A nanobody against a HicB-like antitoxin

The target was a protein from Rhodospirillales containing a HicB-like antitoxin domain. Its site comprised several strands, their adjoining loops and a helical surface, mixing acidic side chains with small and nonpolar residues.

Target sequence: MQKTFPVVIETDEAGGYSAFFPDLPGCAGAGDTVEECYSDATQALVMHLAGMLEDGDPIPDATRLADVVVDDDVQVADLLLVTATVPGRKTRINTTLDSALLAAIDGVTTNRSAFLEDAALAELKRRNSAP

Starting nanobody: QVQLQESGGGLVQAGGSLRLSCAASGSDFSNGEMGWYRQAPGKQREFVAISVRSSTRYAGSVKGRFTISRDNAKNTVYLQMNSLEPEDTAVYYCNVYSLGSEYWGQGTQVTVSA

The predicted pose of the binder on its target:
């Protein structure tokens, strides 16, 4: 899956950089340059989202960049968007499906496993969006 | 192999204080992100505090009462918890992130009695 969140990159007293995600407390990055900090924050976002998916935690909606609020005592170097693609951990399973359904699936994809995974994710999201 | 050793949990009366420690070994985390999460019975794990280089952030519920600090020479992060309330009762987990890898401690129980 692919998700985009705003990140606040701040300078620290040592002359390096720290990154924090307003929507994902505890998801952070660091670096000696803004570019290193952004790269580190991108990796951290991937790990954070992967952990949330494994735990079954709902992924929060992203705050719009224009709506991000930063405390007055923060020295902001950049306010940027980070996009992460999170591949799930793969586990082999055995299952049985209707043969006509399998044929229909094979008619629209060359990768049956990817198709089934995408369908399951879509159904899980539909169920998780209920109040 | 990275290992995290938490200590400092226990039973304390409301209004009391505890200091948690998490000593990391197997790698140098001086430039890493070190922090604390907690999980109360029947609730999801929640963020408490994080130290990133010289910067710190806190959950709103603990701001002003808890202080995170680190000693990079000892590869250790601390959580000073003051003015403890029964609502702070939880298992507290050390969390370390560095160089694309994330590590969790086994947790230490903090119990605050009324």
């Amino acid at each position: 899956m692919q998700k985009t969140f705003p990140v606040v990159i701040e300078t620290d007293e040592a002359g390096g950089y720290s990154a924090f995600f307003p929507d994902l407390p505890g998801c952070a990055g660091a670096g000696d340059t803004v570019e290193e900090c952004y790269s580190d924050a991108t990796q951290a976002l991937v790990m954070h989202l992967a952990g949330m998916l494994e735990d079954g935690d709902p992924i929060p909606d992203a705050t719009r960049l224009a709506d991000v609020v930063v405390d007055d005592d923060v020295q902001v170097a950049d306010l940027l968007l980070v996009t992460a693609t999170v591949p799930g951990r793969k586990t082999r399973i055995n299952t049985t499906l209707d043969s006509a359904l399998l044929a229909a699936i094979d008619g629209v994809t060359t990768n049956r496993s990817a198709f089934l995974e995408d369908a399951a994710l879509a159904e899980l999201k539909r169920r998780n969006s209920a109040p | 192999q990275v290992q995290l050793q938490e200590s400092g949990g226990g039973l304390v009366q409301a209004g009391g204080s505890l200091r948690l420690s998490c000593a990391a070994s197997g790698s140098d985390f001086s430039n890493g992100e070190m922090g604390w999460y907690r999980q109360a019975p029947g609730k999801q794990r929640e963020f408490v505090a994080i130290s990133v280089r010289s910067s710190t952030r806190y959950a709103g519920s603990v701001k002003g009462r808890f202080t995170i600090s680190r000693d990079n020479a000892k590869n250790t992060v601390y959580l000073q918890m003051n003015s403890l309330e029964p609502e702070d009762t939880a298992v507290y987990y050390c969390n370390v992130y560095s160089l694309g890898s994330e590590y969790w401690g086994q947790g230490t129980q903090v119990t605050v009695s009324a």

All structures and effects described here were computed, not measured. Residues are numbered sequentially along each chain, rather than by an antibody scheme. Each trial edited the best nanobody so far, called the parent.

The first trial combined E33G and R53D. Glu33, in CDR1, touched target Ala28 and hydrogen-bonded to the Ala30 backbone, close to Asp40. Arg53, in CDR2, lay against target Ala30 and formed salt bridges with Asp12 and Asp32. Predicted affinity was far lower, and the variant could not be placed reliably. An aspartate among acids was probably repelled, although the edits were not tested apart.

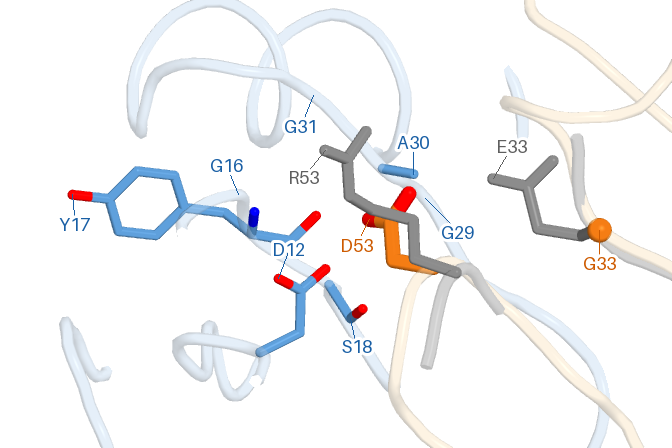
R53D and E33G laid onto the parent's pose near target Asp12 and Ala30, with old side chains gray, new ones orange and target residues blue. Only one of the repeated predictions is pictured each time, with dashes for its possible hydrogen bonds; the text follows the consensus of the predictions, so the two can differ.

Trial 2 made R53V alone, replacing the arginine paired with target Asp12 and Asp32. The calculation strongly disfavored it, and no dependable binding arrangement emerged. Valine presumably lacked the reach and charge to engage these acidic loops.

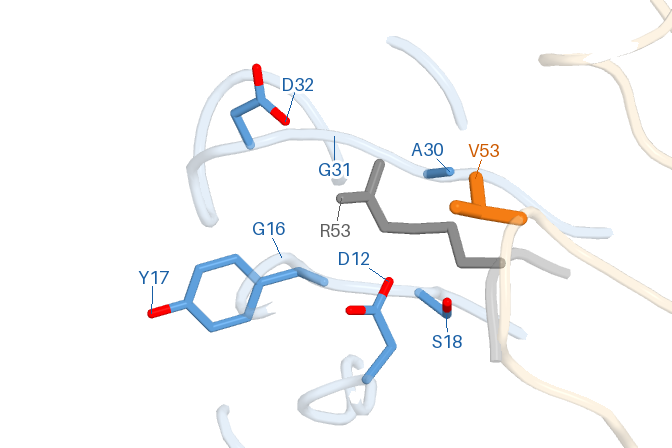
R53V beside target Asp12, Ala30 and Asp32.

In trial 3, E33K reversed the charge of the residue that rested on target Ala28 near Asp40. Predicted affinity was higher, and the variant became the parent. Lys33 hydrogen-bonded to the backbone of target Gly26, while binder Arg45 lost its salt bridge with target Asp55. Relief of repulsion from Asp40 was a likely source of the gain.

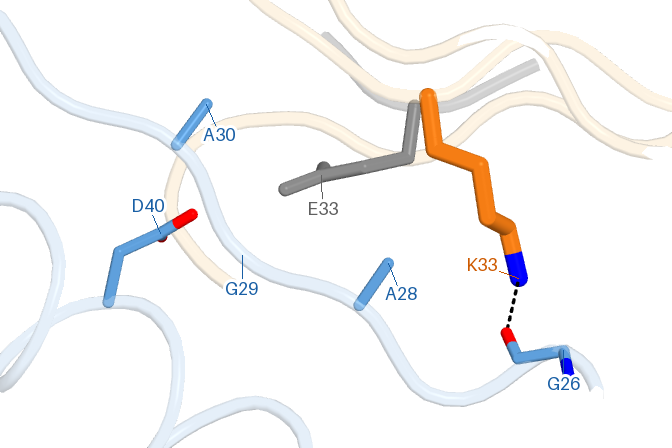
E33K with target Gly26, Ala28 and Asp40.

Trial 4, Y97A, removed a CDR3 ring that leaned on Ala44 and Met47 in a target helix. Predicted affinity was essentially unchanged, and the parent was kept. Ala97 made no lasting contact, suggesting that the tyrosine had contributed little net benefit.

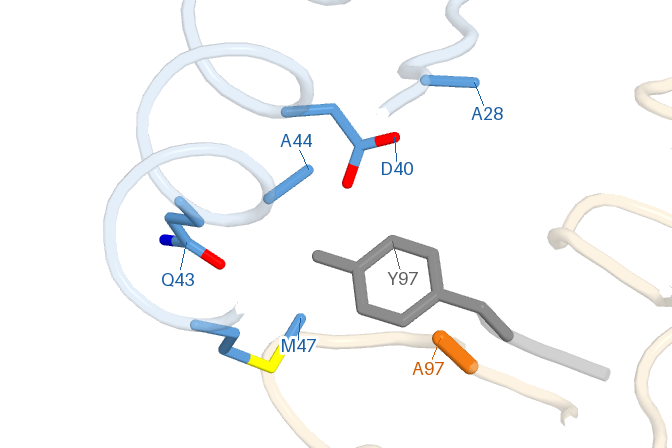
Y97A opposite target Ala44 and Met47.

Trial 5 paired V52T with L99K. Val52, in CDR2, sat against target Ser18 and Phe20, with a backbone hydrogen bond to Ser18; Leu99, in CDR3, had no steady partner. The predicted effect was strongly negative. With no reliable placement of the variant, contacts could not show whether the hydroxyl at 52 or the charge at 99 was responsible.

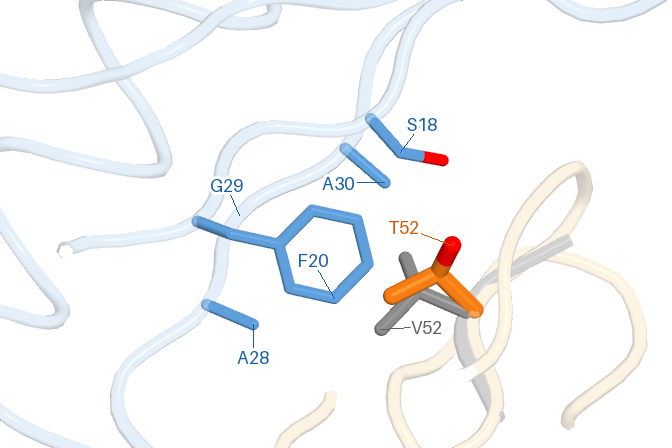
V52T laid onto the parent's pose near target Ser18 and Phe20.

Trial 6 introduced V52S at that same contact with target Ser18 and Phe20, together with S55R. Ser55, also in CDR2, hydrogen-bonded to target Glu10 and touched Phe20. Predicted affinity was much lower, and the complex had no trustworthy geometry. Serine may have been too small and polar to replace valine, but this trial alone could not assign the loss.

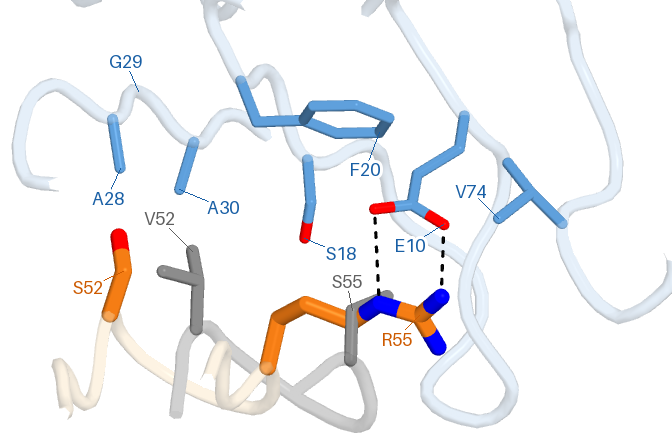
V52S and S55R near target Glu10, Ser18 and Phe20.

Trial 7 combined S55R with L99N, replacing the serine bonded to target Glu10 and the leucine that lacked a partner. The pair was favored by the calculation and carried forward. Arg55 formed a salt bridge with target Glu10 and lay across Ser18 and Phe20, while Asn99 remained unengaged. Binder Arg53 gained contact with target Gly31 but lost its bridge to Asp12. The new charge pair plausibly explained the gain, though Asn99 may have contributed. The result also implicated V52S in the preceding loss.

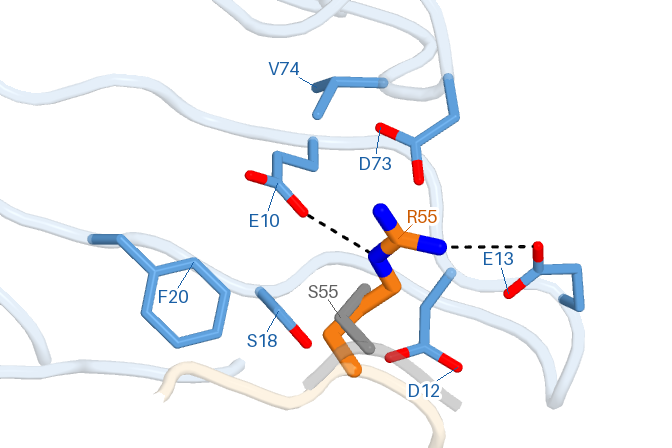
S55R with target Glu10, Ser18 and Phe20.

In trial 8, R57H replaced a CDR2 arginine that formed a salt bridge with target Glu10 and touched Phe20. The predicted effect was neutral, so the edit was not retained. His57 hydrogen-bonded to Glu10 and still met Phe20, apparently an adequate substitute with binder Arg55 supplying charge nearby.

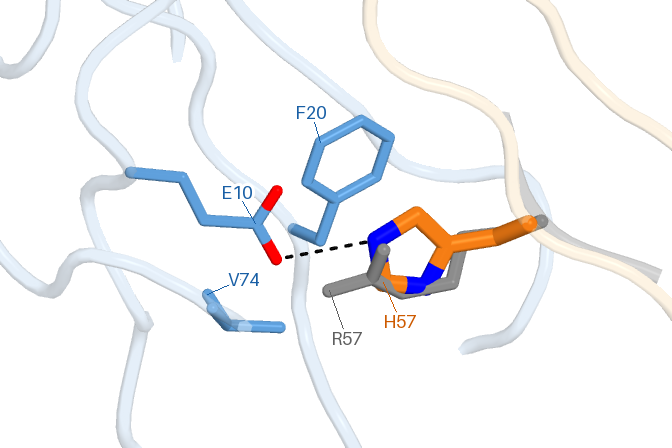
R57H beside target Glu10 and Phe20.

Trial 9 made V52T and S54T. Val52 rested on target Ser18 and Phe20, and Ser54, in CDR2, hydrogen-bonded to target Asp12 and the Glu13 backbone. Predicted affinity was lower. Thr52 still touched Ser18 and Phe20 and reached Ala30, but its hydrogen bond to Ser18 no longer came from the backbone. Thr54 kept a bond to Asp12, and binder Arg53 lost contact with target Gly31. Either edit could have shifted the loop.

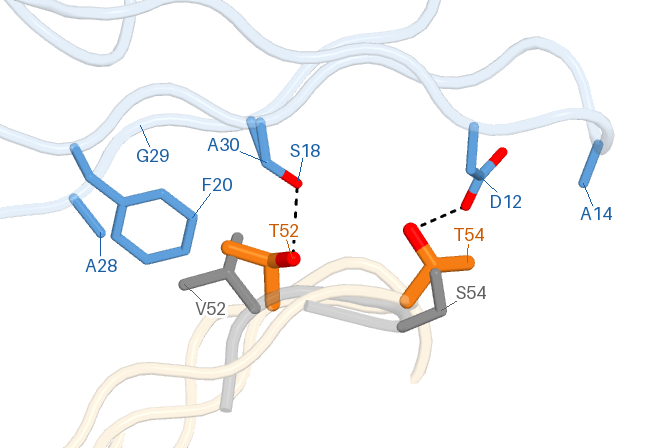
V52T and S54T near target Asp12, Ser18 and Phe20.

Trial 10 tested S54T alone, at the serine bonded to target Asp12 and Glu13. The calculation was indifferent, and the parent stood. Thr54 preserved the hydrogen bonding to Asp12, though the Glu13 bond went, as did binder Arg53's contact with target Ala30. V52T was therefore the likely cause of the previous decline, perhaps because its hydroxyl disturbed a snug fit against the target's strand.

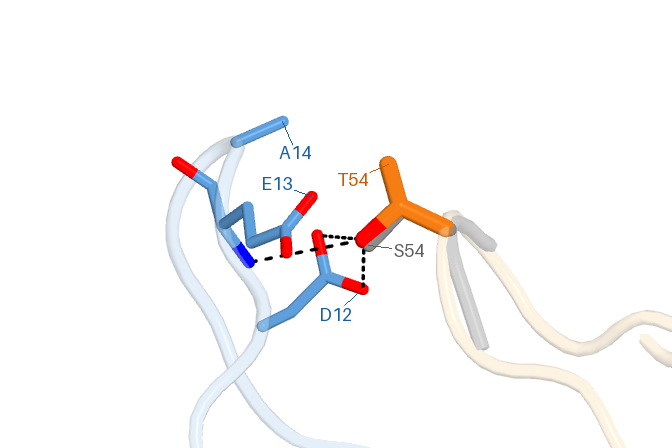
S54T alongside target Asp12 and Glu13.

Trial 11 joined R57H to Y97I. Arg57 engaged target Glu10 and Phe20, while Tyr97 touched target Ala44 and Met47 and, in this parent, hydrogen-bonded to Asp40. The predicted effect was positive, and both edits entered the parent. His57 kept both partners, and Ile97 touched only Met47. Binder Lys33 gained a salt bridge with target Asp40 and contact with Gly29, and binder Arg55 reached target Asp12. Since R57H alone had been neutral, Y97I probably mattered, alone or in combination. Isoleucine may have freed Asp40 for the lysine while keeping a nonpolar contact that alanine could not.

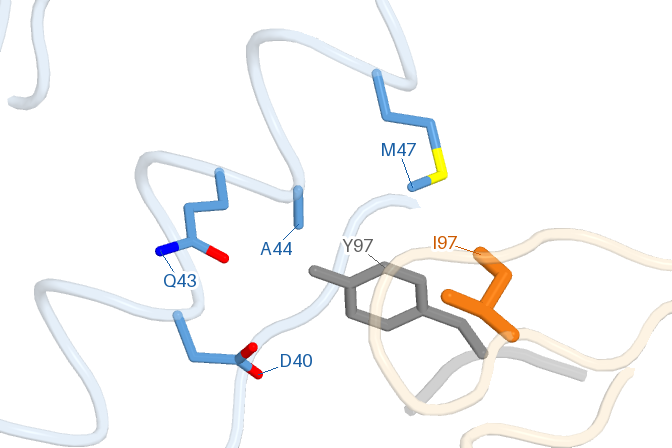
Y97I with target Asp40, Ala44 and Met47.

Trial 12, Y58H, altered a CDR2 residue with no persistent target contact. Predicted affinity stayed about level, and the edit was dropped. His58 likewise found no partner, as expected of a position outside the interface.

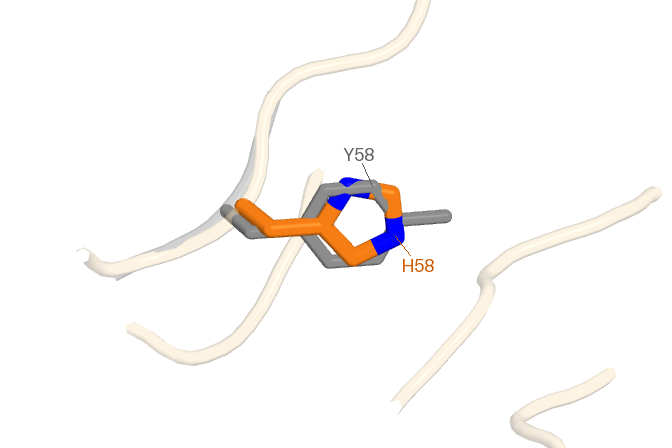
Y58H, with no target residue near enough to be drawn.

In trial 13, R53T replaced an arginine that now lay along target Asp12, Ala30 and Gly31, hydrogen-bonded to the Gly15 and Gly31 backbones, and paired with Asp32. The edit was heavily disfavored by the calculation. Thr53 managed only a hydrogen bond to target Ser18, and binder Ile50 parted from target Phe20. A short side chain seemed unable to reproduce the arginine's network, whether polar or not.

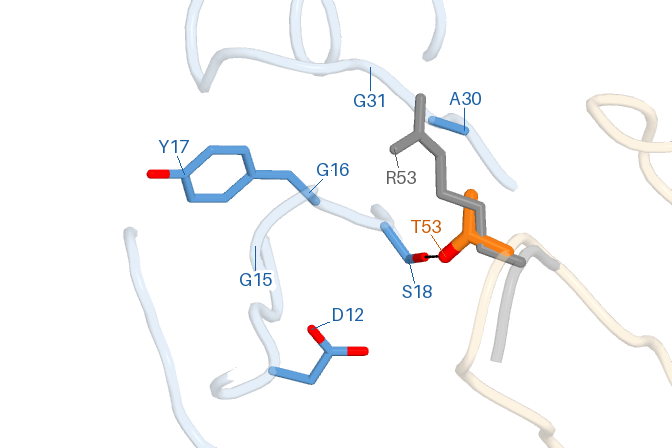
R53T among target Gly15, Ser18, Ala30 and Gly31.

Trial 14 combined V52I with G100H. Val52 held its place on target Ser18 and Phe20, and Gly100, in CDR3, grazed target Met47. Predicted affinity was far lower. Ile52 lay instead on target Ala28, Gly29 and Ala30, without the Ser18 bond, while His100 hydrogen-bonded to target Gln43. Binder Ile50 and Arg55 both lost target Phe20. Added bulk at either position could have displaced CDR2.

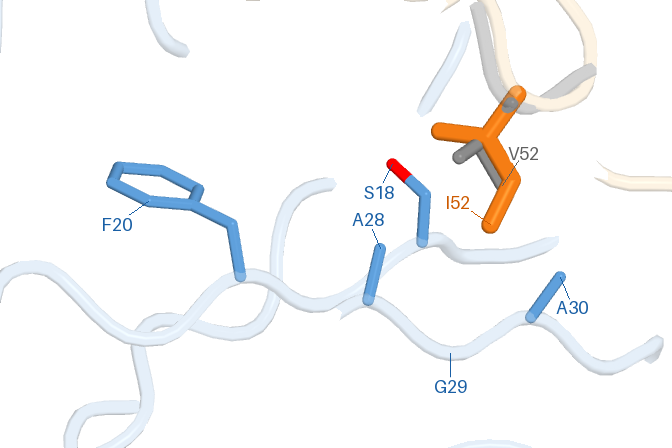
V52I near target Ser18, Phe20 and Ala28.

Trial 15 made K33S and R53L. Lys33 touched target Ala28 and Gly29 and paired with Asp40; Arg53 held its network around target Gly31 and Asp32. The predicted effect was large and negative. Ser33 only brushed Ala28, and Leu53 rested on target Gly16 and Ala30. Binder Arg55 traded its bridge with target Glu10 for one with Asp12, which lost its bond to the backbone of binder Ser54. Removing positive charge was the probable cause, with each edit's share unknown.

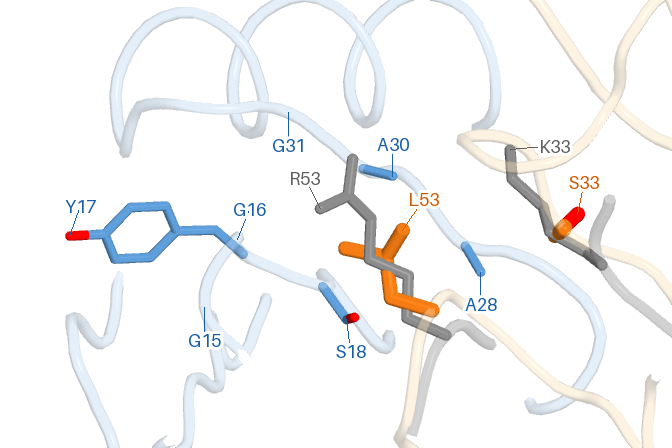
K33S and R53L with target Gly16, Ala28 and Ala30.

Trial 16 paired K33R with R55A. Lys33 bridged to target Asp40, while Arg55 bridged to target Glu10 and Glu13 and covered Asp12, Ser18 and Phe20. The calculation strongly disfavored the variant. Arg33 retained the Asp40 bridge, but Ala55 scarcely reached the target. Binder Val52 lost target Ser18, and binder Ile50 lost target Phe20. These contacts pointed to R55A, although it was not isolated.

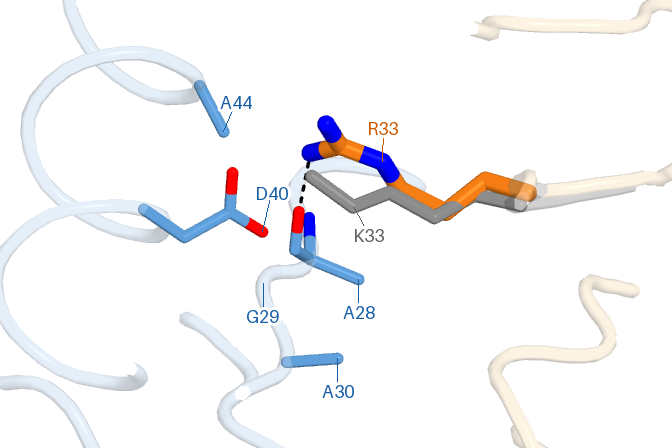
K33R beside target Ala28 and Asp40.

The best design came from trial 11 and carried E33K, S55R, R57H, Y97I and L99N. Its predicted affinity was far higher than that of the starting nanobody, and its interface was modelled with confidence.

Final nanobody: QVQLQESGGGLVQAGGSLRLSCAASGSDFSNGKMGWYRQAPGKQREFVAISVRSRTHYAGSVKGRFTISRDNAKNTVYLQMNSLEPEDTAVYYCNVISNGSEYWGQGTQVTVSA

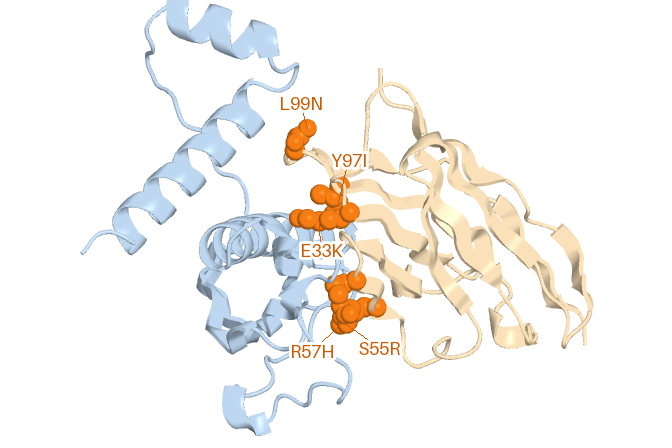
The final complex, with the target pale blue, the binder pale orange and side chains that differ from the start as orange spheres.

Overall, the predictions favored long, positively charged side chains facing this target's acids: binder Arg53 at target Asp32 and the nearby backbone, binder Arg55 at target Glu10 and Glu13, and binder Lys33 at target Asp40. They also favored valine at binder position 52, fitted against target Ser18 and Phe20 with its backbone hydrogen bond intact. Elsewhere in the binder they allowed serine or threonine at 54, arginine or histidine at 57 and tyrosine or histidine at 58, and isoleucine served at 97 beside target Met47. The edits to avoid, by these calculations, were an acid at 33, a shorter replacement for Arg53, a polar residue at 52 and, less certainly, extra bulk at 52 or truncation of Arg55.